User: The target is a DUF4177 domain-containing protein from an unclassified Hymenobacter.

Target sequence: MHFLFCLRPWRTLLMGLLLALGSRPAAAQLLAPSLARSYDFLTVTMVESTAKSLSKLLIAPAFNGRTEIQLDAVAAFSPGSRLDQLRRNNEVLTQSLGELSSAGWELIQVAPATLPTDKDVSVTRYLFRKAKS

Starting binder: MTAEEILEYLKENFPREDYEDVESLVEDAEDAGLEIISFEEVVEYLKNLVRMIRRFKREFLGQ

Computed backbone of the complex, before any changes:
């Protein structure tokens, strides 16, 4: 019965081949993590100032068709008005962060910008990422 | 000092492009309920504010 001996070597070769093919998923795994790490980036720059023309959220690139959102100027003389304006500005920021989050943007850094000595302007940058599909 | 006096100063001393920032400061001073001080002090603050705005736009906004 020489046919039975011929079949046994083929089973060993098929199992060896299957094991070799099974080890190839490691190459696919290396490719998949690389593709999953490709990101788009977005910045929101919050400029807080006593000057209305500077009091803005700056968004780059444009999000929902906007590159700027107007904020309230922070009152220089009236403490009561200043507090209300800061609250409204925080509400605008929070709403914008929520919209970005709902669109898949992940906040990865918040940092103050370094400016020349100017006590009337505060700049904060928010960095986001979103995985490319 | 009255809002009308400050508004006339704005028209004579600031281009229209700075009006929103200067007008907002005048309204803030009125809301504070101050007899702020002196007209000269308000004017000096306005000049410094405009200078800061122009510097910031030039250096950080590329304008």
């Amino acid at each position: 019965m020489h046919f039975l001996f011929c079949l046994r070597p083929w089973r060993t070769l098929l199992m060896g081949l299957l094991l070799a093919l099974g080890s190839r998923p490691a190459a696919a795994q290396l490719l998949a993590p690389s593709l999953a790490r490709s990101y788009d980036f977005l910045t929101v720059t919050m400029v807080e100032s006593t000057a209305k023309s500077l009091s803005k959220l700056l968004i780059a690139p444009a999000f929902n068709g906007r590159t700027e959102i107007q904020l309230d100027a922070v009152a220089a003389f009236s403490p009561g008005s200043r507090l209300d304006q800061l609250r409204r500005n925080n509400e605008v920021l929070t709403q914008s962060l929520g919209e970005l989050s709902s669109a898949g943007w992940e906040l990865i850094q918040v940092a103050p910008a370094t400016l020349p000595t100017d006590k009337d302007v505060s700049v904060t940058r928010y960095l986001f990422r979103k995985a490319k599909s | 000092m009255t809002a009308e006096e400050i508004l006339e100063y704005l028209k004579e001393n600031f281009p229209r492009e700075d009006y929103e920032d200067v007008e907002s400061l005048v309204e803030d001073a009125e809301d504070a309920g101050l007899e702020i001080i002196s007209f000269e002090e308000v004017v000096e603050y306005l000049k410094n504010l405009v200078r800061m705005i122009r510097r910031f736009k030039r250096e950080f906004l590329g304008q």

All structures and outcomes here are computed predictions, unconfirmed by experiment.

The first candidate swaps the binder's S to V at position 24 and I to Y at position 53. How does it fare?

Reply: It ranks worse than the start. In helix 3, binder I53 rests against target A51 and L54, while S24 in helix 2 only grazes target A73. The candidate has no reliable placement on the target; tyrosine may be too bulky for that spot.

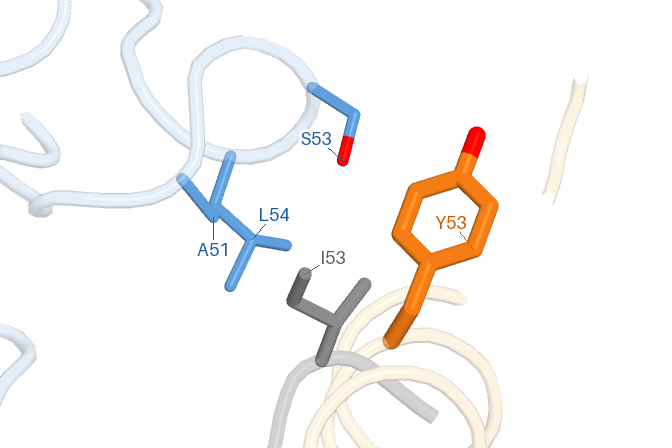
I to Y at position 53 near target A51 and L54, with the old side chain gray, the new orange and target residues blue. Dashes in these pictures mark polar contacts in a single prediction; the text follows the consensus of the predictions, so the two can differ.

User: What about I to V at position 37, Y to K at 45 and L to F at 46?

Reply: A predicted loss against the start. Binder Y45 only brushes target T50, A76 and D120, and the other two make no stable contact. That does not explain why the binding mode becomes uncertain.

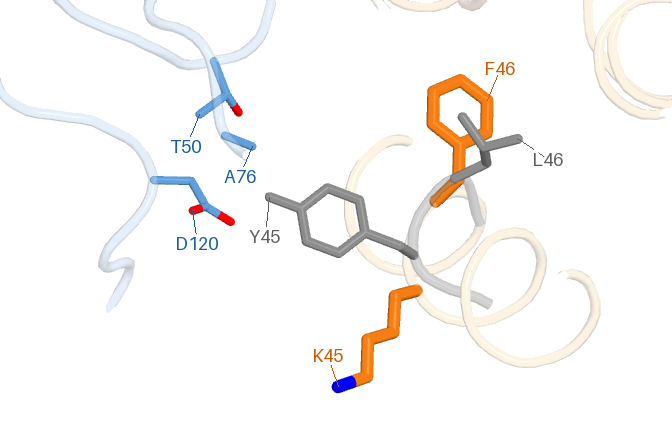
Y to K at position 45 and L to F at 46, overlaid on the earlier pose near target T50, A76 and D120.

User: And E to A at position 20, D to E at 21 and I to S at 53?

Reply: This also ranks worse. Binder D21 hydrogen-bonds to the target's K52 and S53 backbone and S53 side chain, and binder E20 touches that serine. No dependable pose emerges. Glutamate might overshoot those bonds, and serine offers less nonpolar surface than isoleucine.

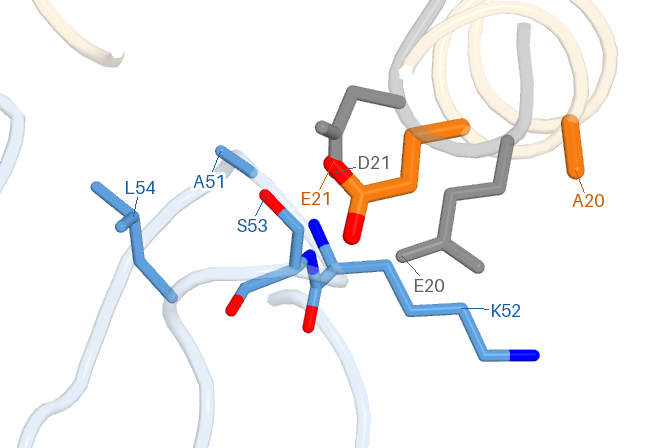
D to E at position 21 and E to A at 20, overlaid on the earlier pose near target K52 and S53.

User: F to R at position 56 and E to P at 59?

Reply: The result is a predicted loss, so the start stays. Binder F56 sits among target V47, L54, L115, V121 and V123, while E59 skims target P116. The new placement is uncertain. Arginine would bring charge into a hydrophobic patch, and proline could disrupt helix 3.

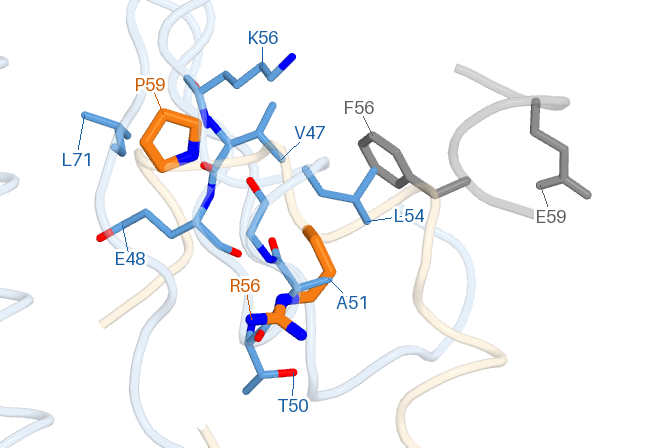
F to R at position 56 and E to P at 59, overlaid on the earlier pose near target V47 and L54.

User: V to A at position 22, E to D at 35, Y to K at 45 and M to K at 52?

Reply: A large predicted gain, and all four swaps carry forward. Binder M52 lies against target L54, D118 and V121; lysine keeps D118 and forms a salt bridge with target D120. Binder K45 reaches target F77, while positions 22 and 35 make no lasting contact. Elsewhere, binder S24 picks up target K52 and L49 picks up target T50, while binder D21 leaves target A51 and K57 leaves target L54. Positive charge plausibly suits the target's acidic loop, but no swap is isolated.

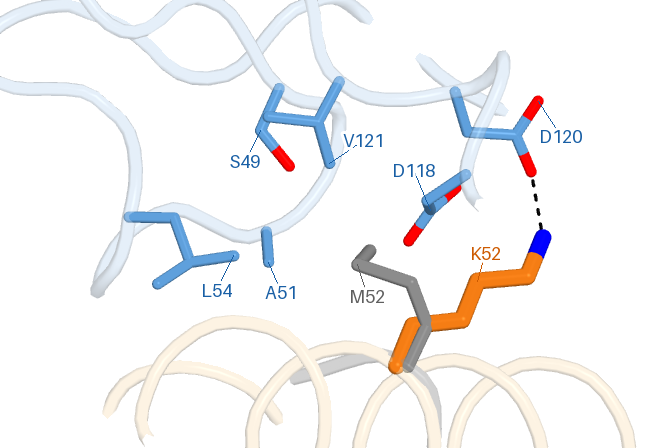
M to K at position 52, with target L54, D118, D120 and V121.

User: From there, D to S at position 21, L to R at 25, E to S at 41 and K to R at 52?

Reply: It ranks far worse than the best design so far, and cannot be placed reliably. The swaps put at risk binder D21's hydrogen bonds, K52's salt bridge and L25's contact with target F77, a ring that binder E41 hardly reaches.

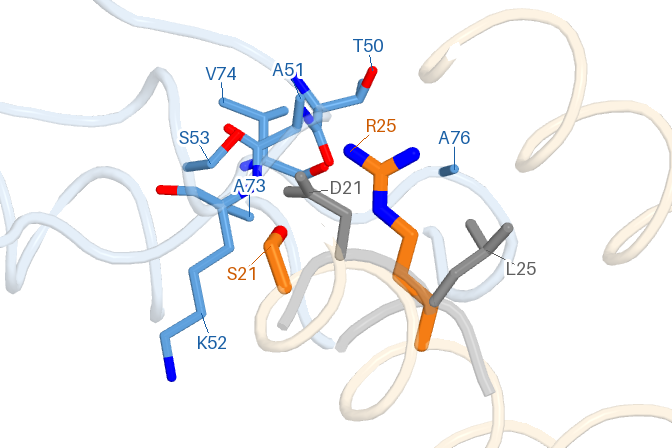
D to S at position 21 and L to R at 25, overlaid on the earlier pose near target K52, S53 and A76.

User: F to Y at position 14, K to M at 52 and R to A at 58?

Reply: That brings a large predicted loss. Methionine touches target D118, D120 and V121 but cannot form the salt bridge. This may matter in this design, although positions 14 and 58, without stable target contacts, could act through the fold.

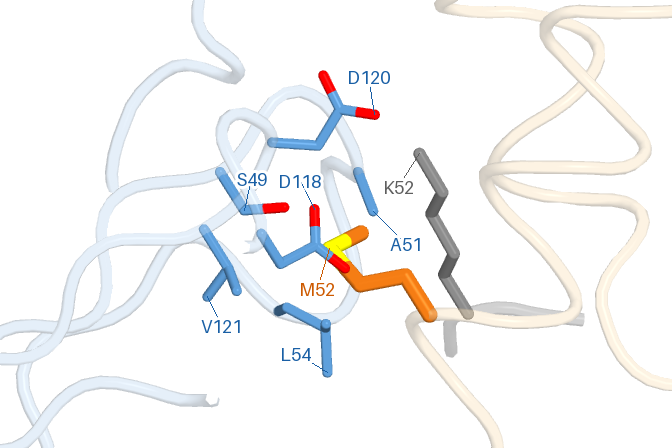
K to M at position 52, with target D118, D120 and V121.

User: How about A to T at position 32, I to L at 37, K to Y at 52 and E to S at 59?

Reply: This candidate ranks far worse, with no trustworthy pose. Binder A32 and loop residue I37 both meet target F77, so reshaping them may crowd the ring. Tyrosine also gives up the salt bridge; binder E59 is peripheral.

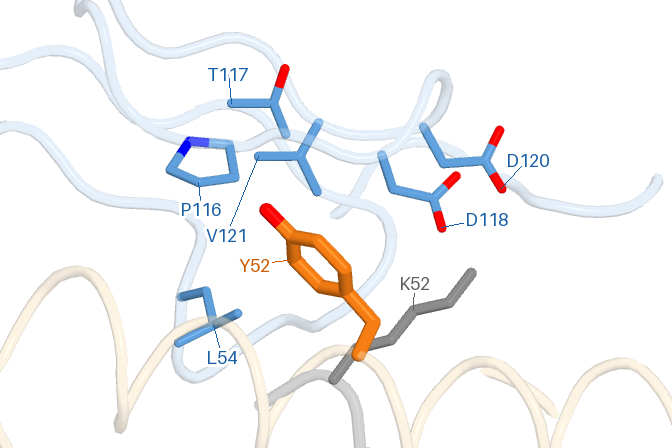
K to Y at position 52, with target D118 and D120.

User: E to D at position 41, F to W at 56 and F to L at 60?

Reply: The predicted loss is large. Tryptophan keeps target L54 and V121 and adds D118, but loses V47 and V123. Binder F60 covers target T45, L115, V123 and R125, whereas leucine reaches only V47. Position 41 loses its faint touch on target F77. Binder D21 regains target A51 and binder K52 adds a salt bridge to target D118, which apparently cannot offset a poorer hydrophobic fit.

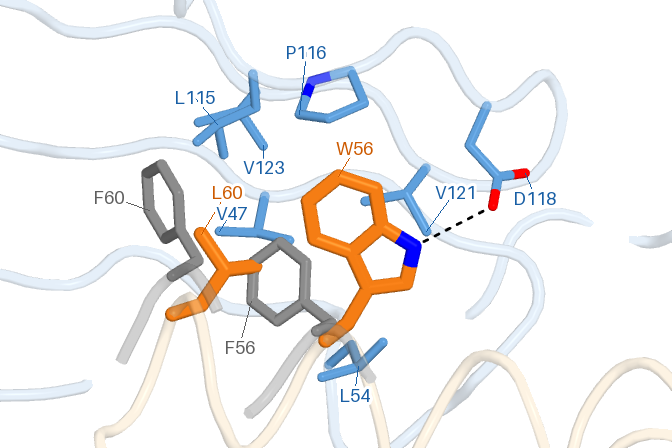
F to W at position 56 and F to L at 60, with target V47, L54, L115 and V123.

User: Y to W at position 19 and K to M at 52?

Reply: The pair ranks far worse, leaving the binding mode unresolved. Binder Y19, in helix 2, has no consistent target contact. Losing the salt bridge to target D120 may contribute here, as might an indirect effect of tryptophan.

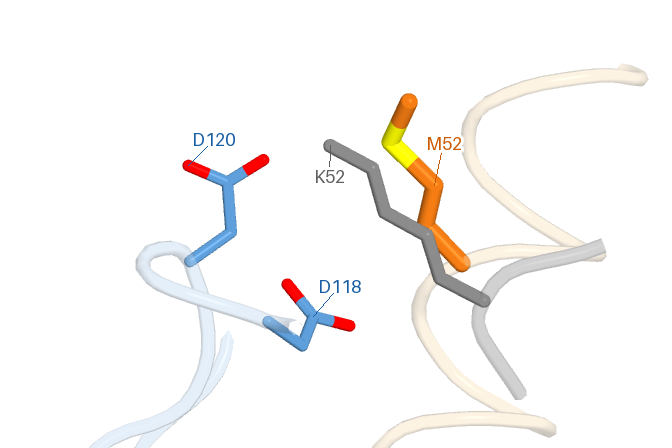
K to M at position 52, overlaid on the earlier pose near target D118 and D120.

User: V to A at position 42, K to R at 52 and E to M at 59?

Reply: Another large predicted loss, without a dependable pose. Binder V42 leans on target F77, which alanine may not reach, and E59 only skims target P116. Arginine preserves the charge facing target D120, so that charge alone appears insufficient.

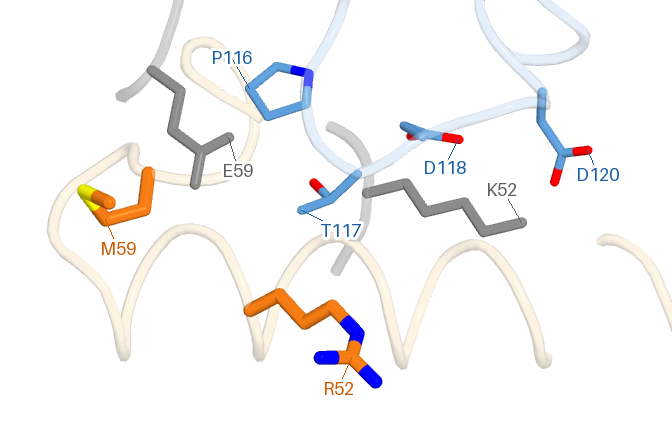
K to R at position 52 and E to M at 59, overlaid on the earlier pose near target P116, D118 and D120.

User: E to R at position 20, A to G at 29, R to D at 55 and F to I at 60?

Reply: It ranks far worse, and its placement is unclear. Binder E20 lies against target K52, which could repel arginine. Glycine may loosen helix 2 at target F77, and isoleucine removes a ring from beside target L115. Binder R55 only brushes target T117.

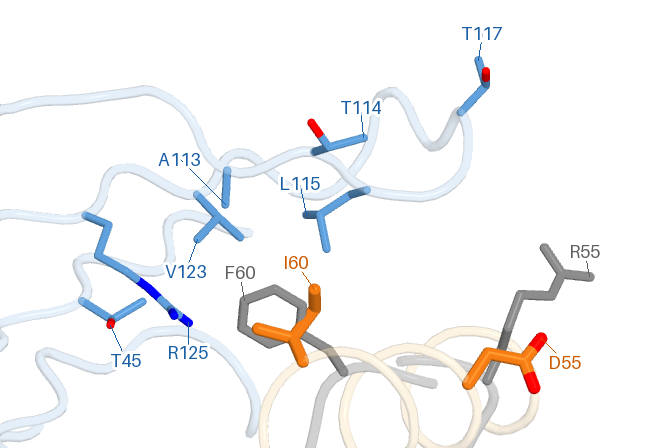
F to I at position 60 and R to D at 55, with target L115, T117 and V123.

User: E to S at position 20, D to E at 28, K to R at 45 and F to Y at 56?

Reply: These give a large predicted loss and no reliable pose. Binder D28 hydrogen-bonds to the backbone of target A76, F77 and S78, probably a length-sensitive arrangement. The other swaps alter contacts with target K52, F77 and the hydrophobic patch, so the cause stays open.

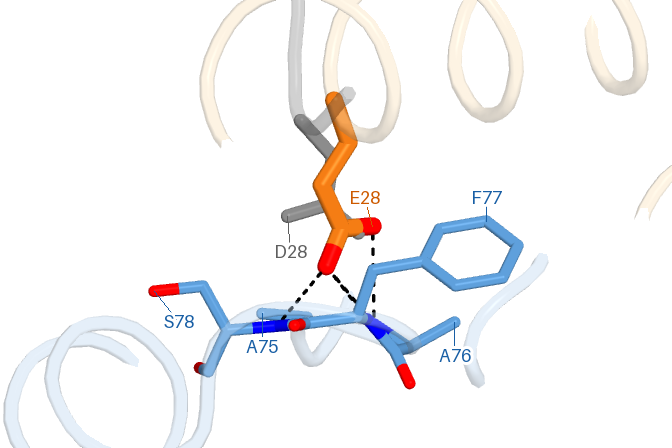
D to E at position 28, with target A75, A76, F77 and S78.

User: S to D at position 24, I to V at 37 and L to F at 46?

Reply: This ranks better and becomes the best design so far. Binder D24 keeps serine's contact with target K52, and their opposite charges may help, though no salt bridge appears. Binder V37 still meets target F77, F46 has no stable contact, and F60 loses target R125. The swaps at 37 and 46 also occur in an earlier losing candidate, so they guarantee no gain.

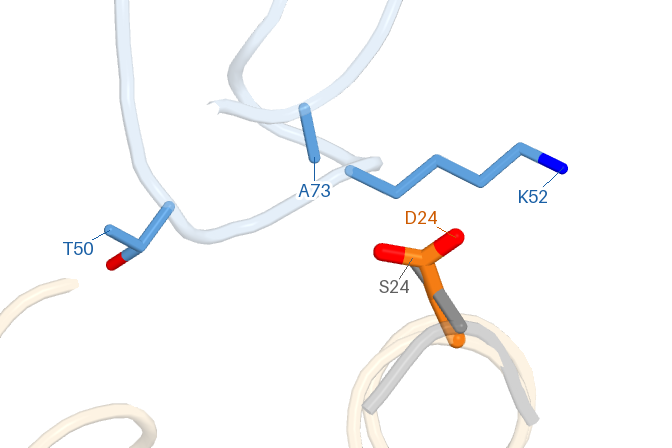
S to D at position 24, with target T50, K52 and A73.

User: L to I at position 25, D to A at 28, A to M at 32 and I to H at 53?

Reply: A large predicted loss follows, with the pose uncertain. The first three positions all contact target F77, and alanine cannot replace binder D28's hydrogen bonds. Histidine also brings polarity to where isoleucine meets target A51 and L54.

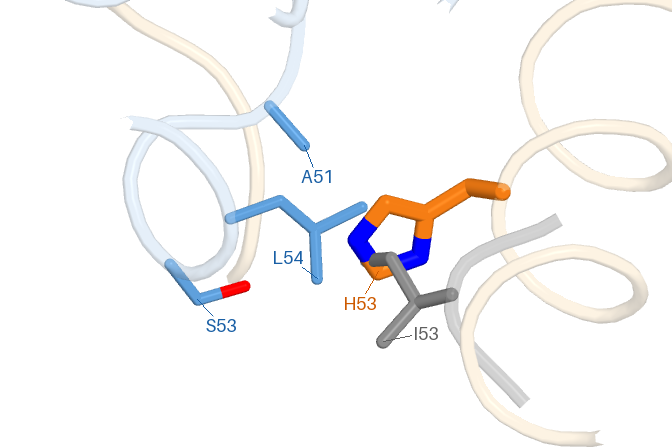
I to H at position 53, with target A51, S53 and L54.

User: A to L at position 29, K to Y at 45 and L to Q at 49?

Reply: The candidate ranks far worse and finds no convincing placement. Binder A29 and K45 touch target F77, where bulkier groups may not fit together. Glutamine could weaken binder L49's packing against target T50 and A51.

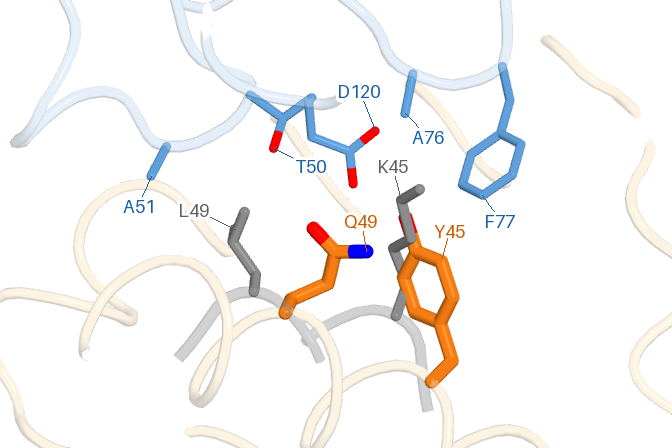
L to Q at position 49 and K to Y at 45, with target T50, A51 and F77.

User: D to S at position 21, A to K at 29 and E to I at 59?

Reply: Again the predicted loss is large, and the pose unresolved. Serine may miss binder D21's hydrogen bonds, and lysine may crowd target F77. Binder E59's contact with target P116 could change too.

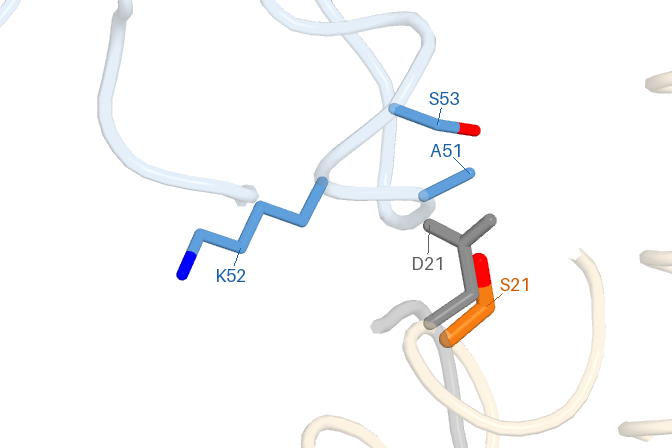
D to S at position 21, with target A51, K52 and S53.

User: What do Y to W at position 19 and K to M at 52 do on the best design so far?

Reply: Here they give a predicted gain, and both are kept. Binder W19 makes no stable target contact. M52 gives up the salt bridge but nestles against target L54, D118, D120 and V121. Binder K45 now bridges to target D120, which binder L49 also touches. The same pair ranks far worse without the swaps at 24, 37 and 46, so context matters. Possibly K45 taking over the charge pairing lets methionine's extra packing pay off.

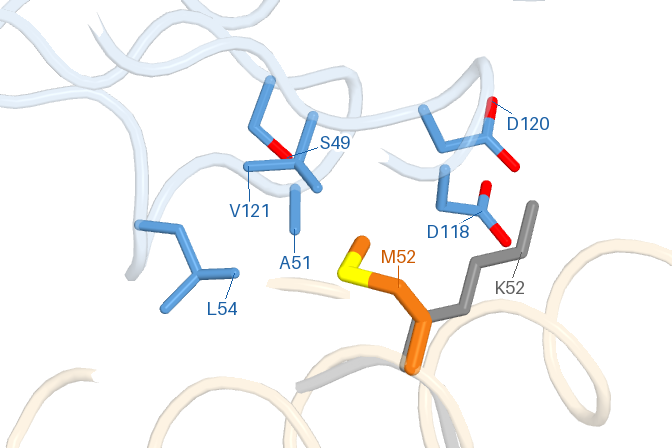
K to M at position 52, with target L54, D118, D120 and V121.

User: Which design is best overall?

Reply: That last candidate, which ranks far better than the start and has a confidently predicted interface.

Final binder: MTAEEILEYLKENFPREDWEDAEDLVEDAEDAGLDIVSFEEVVEKFKNLVRMIRRFKREFLGQ

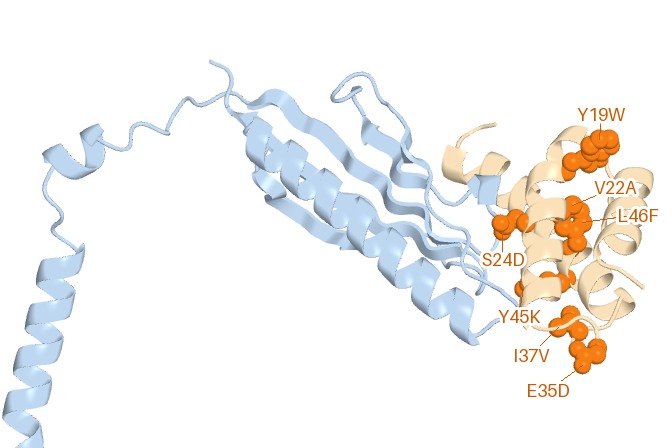
The whole final complex, with the target pale blue, the binder pale orange and side chains that differ from the start as orange spheres.

User: What does this target want from a binder?

Reply: The predictions favor aspartates at binder positions 21 and 28, hydrogen-bonding to the target backbone at K52 and S53 and from A76 to S78. They favor surrounding target F77 with binder L25, V37, V42, K45 and the small A29 and A32. Binder I53, F56 and F60 supply nonpolar cover for target L54, V47, V121, V123 and L115.

Acidic binder residues at 20 and 24 appear to suit target K52, and a lysine suits target D120, from binder position 52 or 45. Methionine at 52 comes out ahead of lysine only where K45 supplies that bridge.

Because the swaps come in groups, individual cautions are inferences. The predictions lean against replacing the aspartates at 21 and 28, enlarging the alanines beside target F77, putting polar groups at 49 or 53, and exchanging the phenylalanines at 56 and 60, even for other hydrophobic side chains.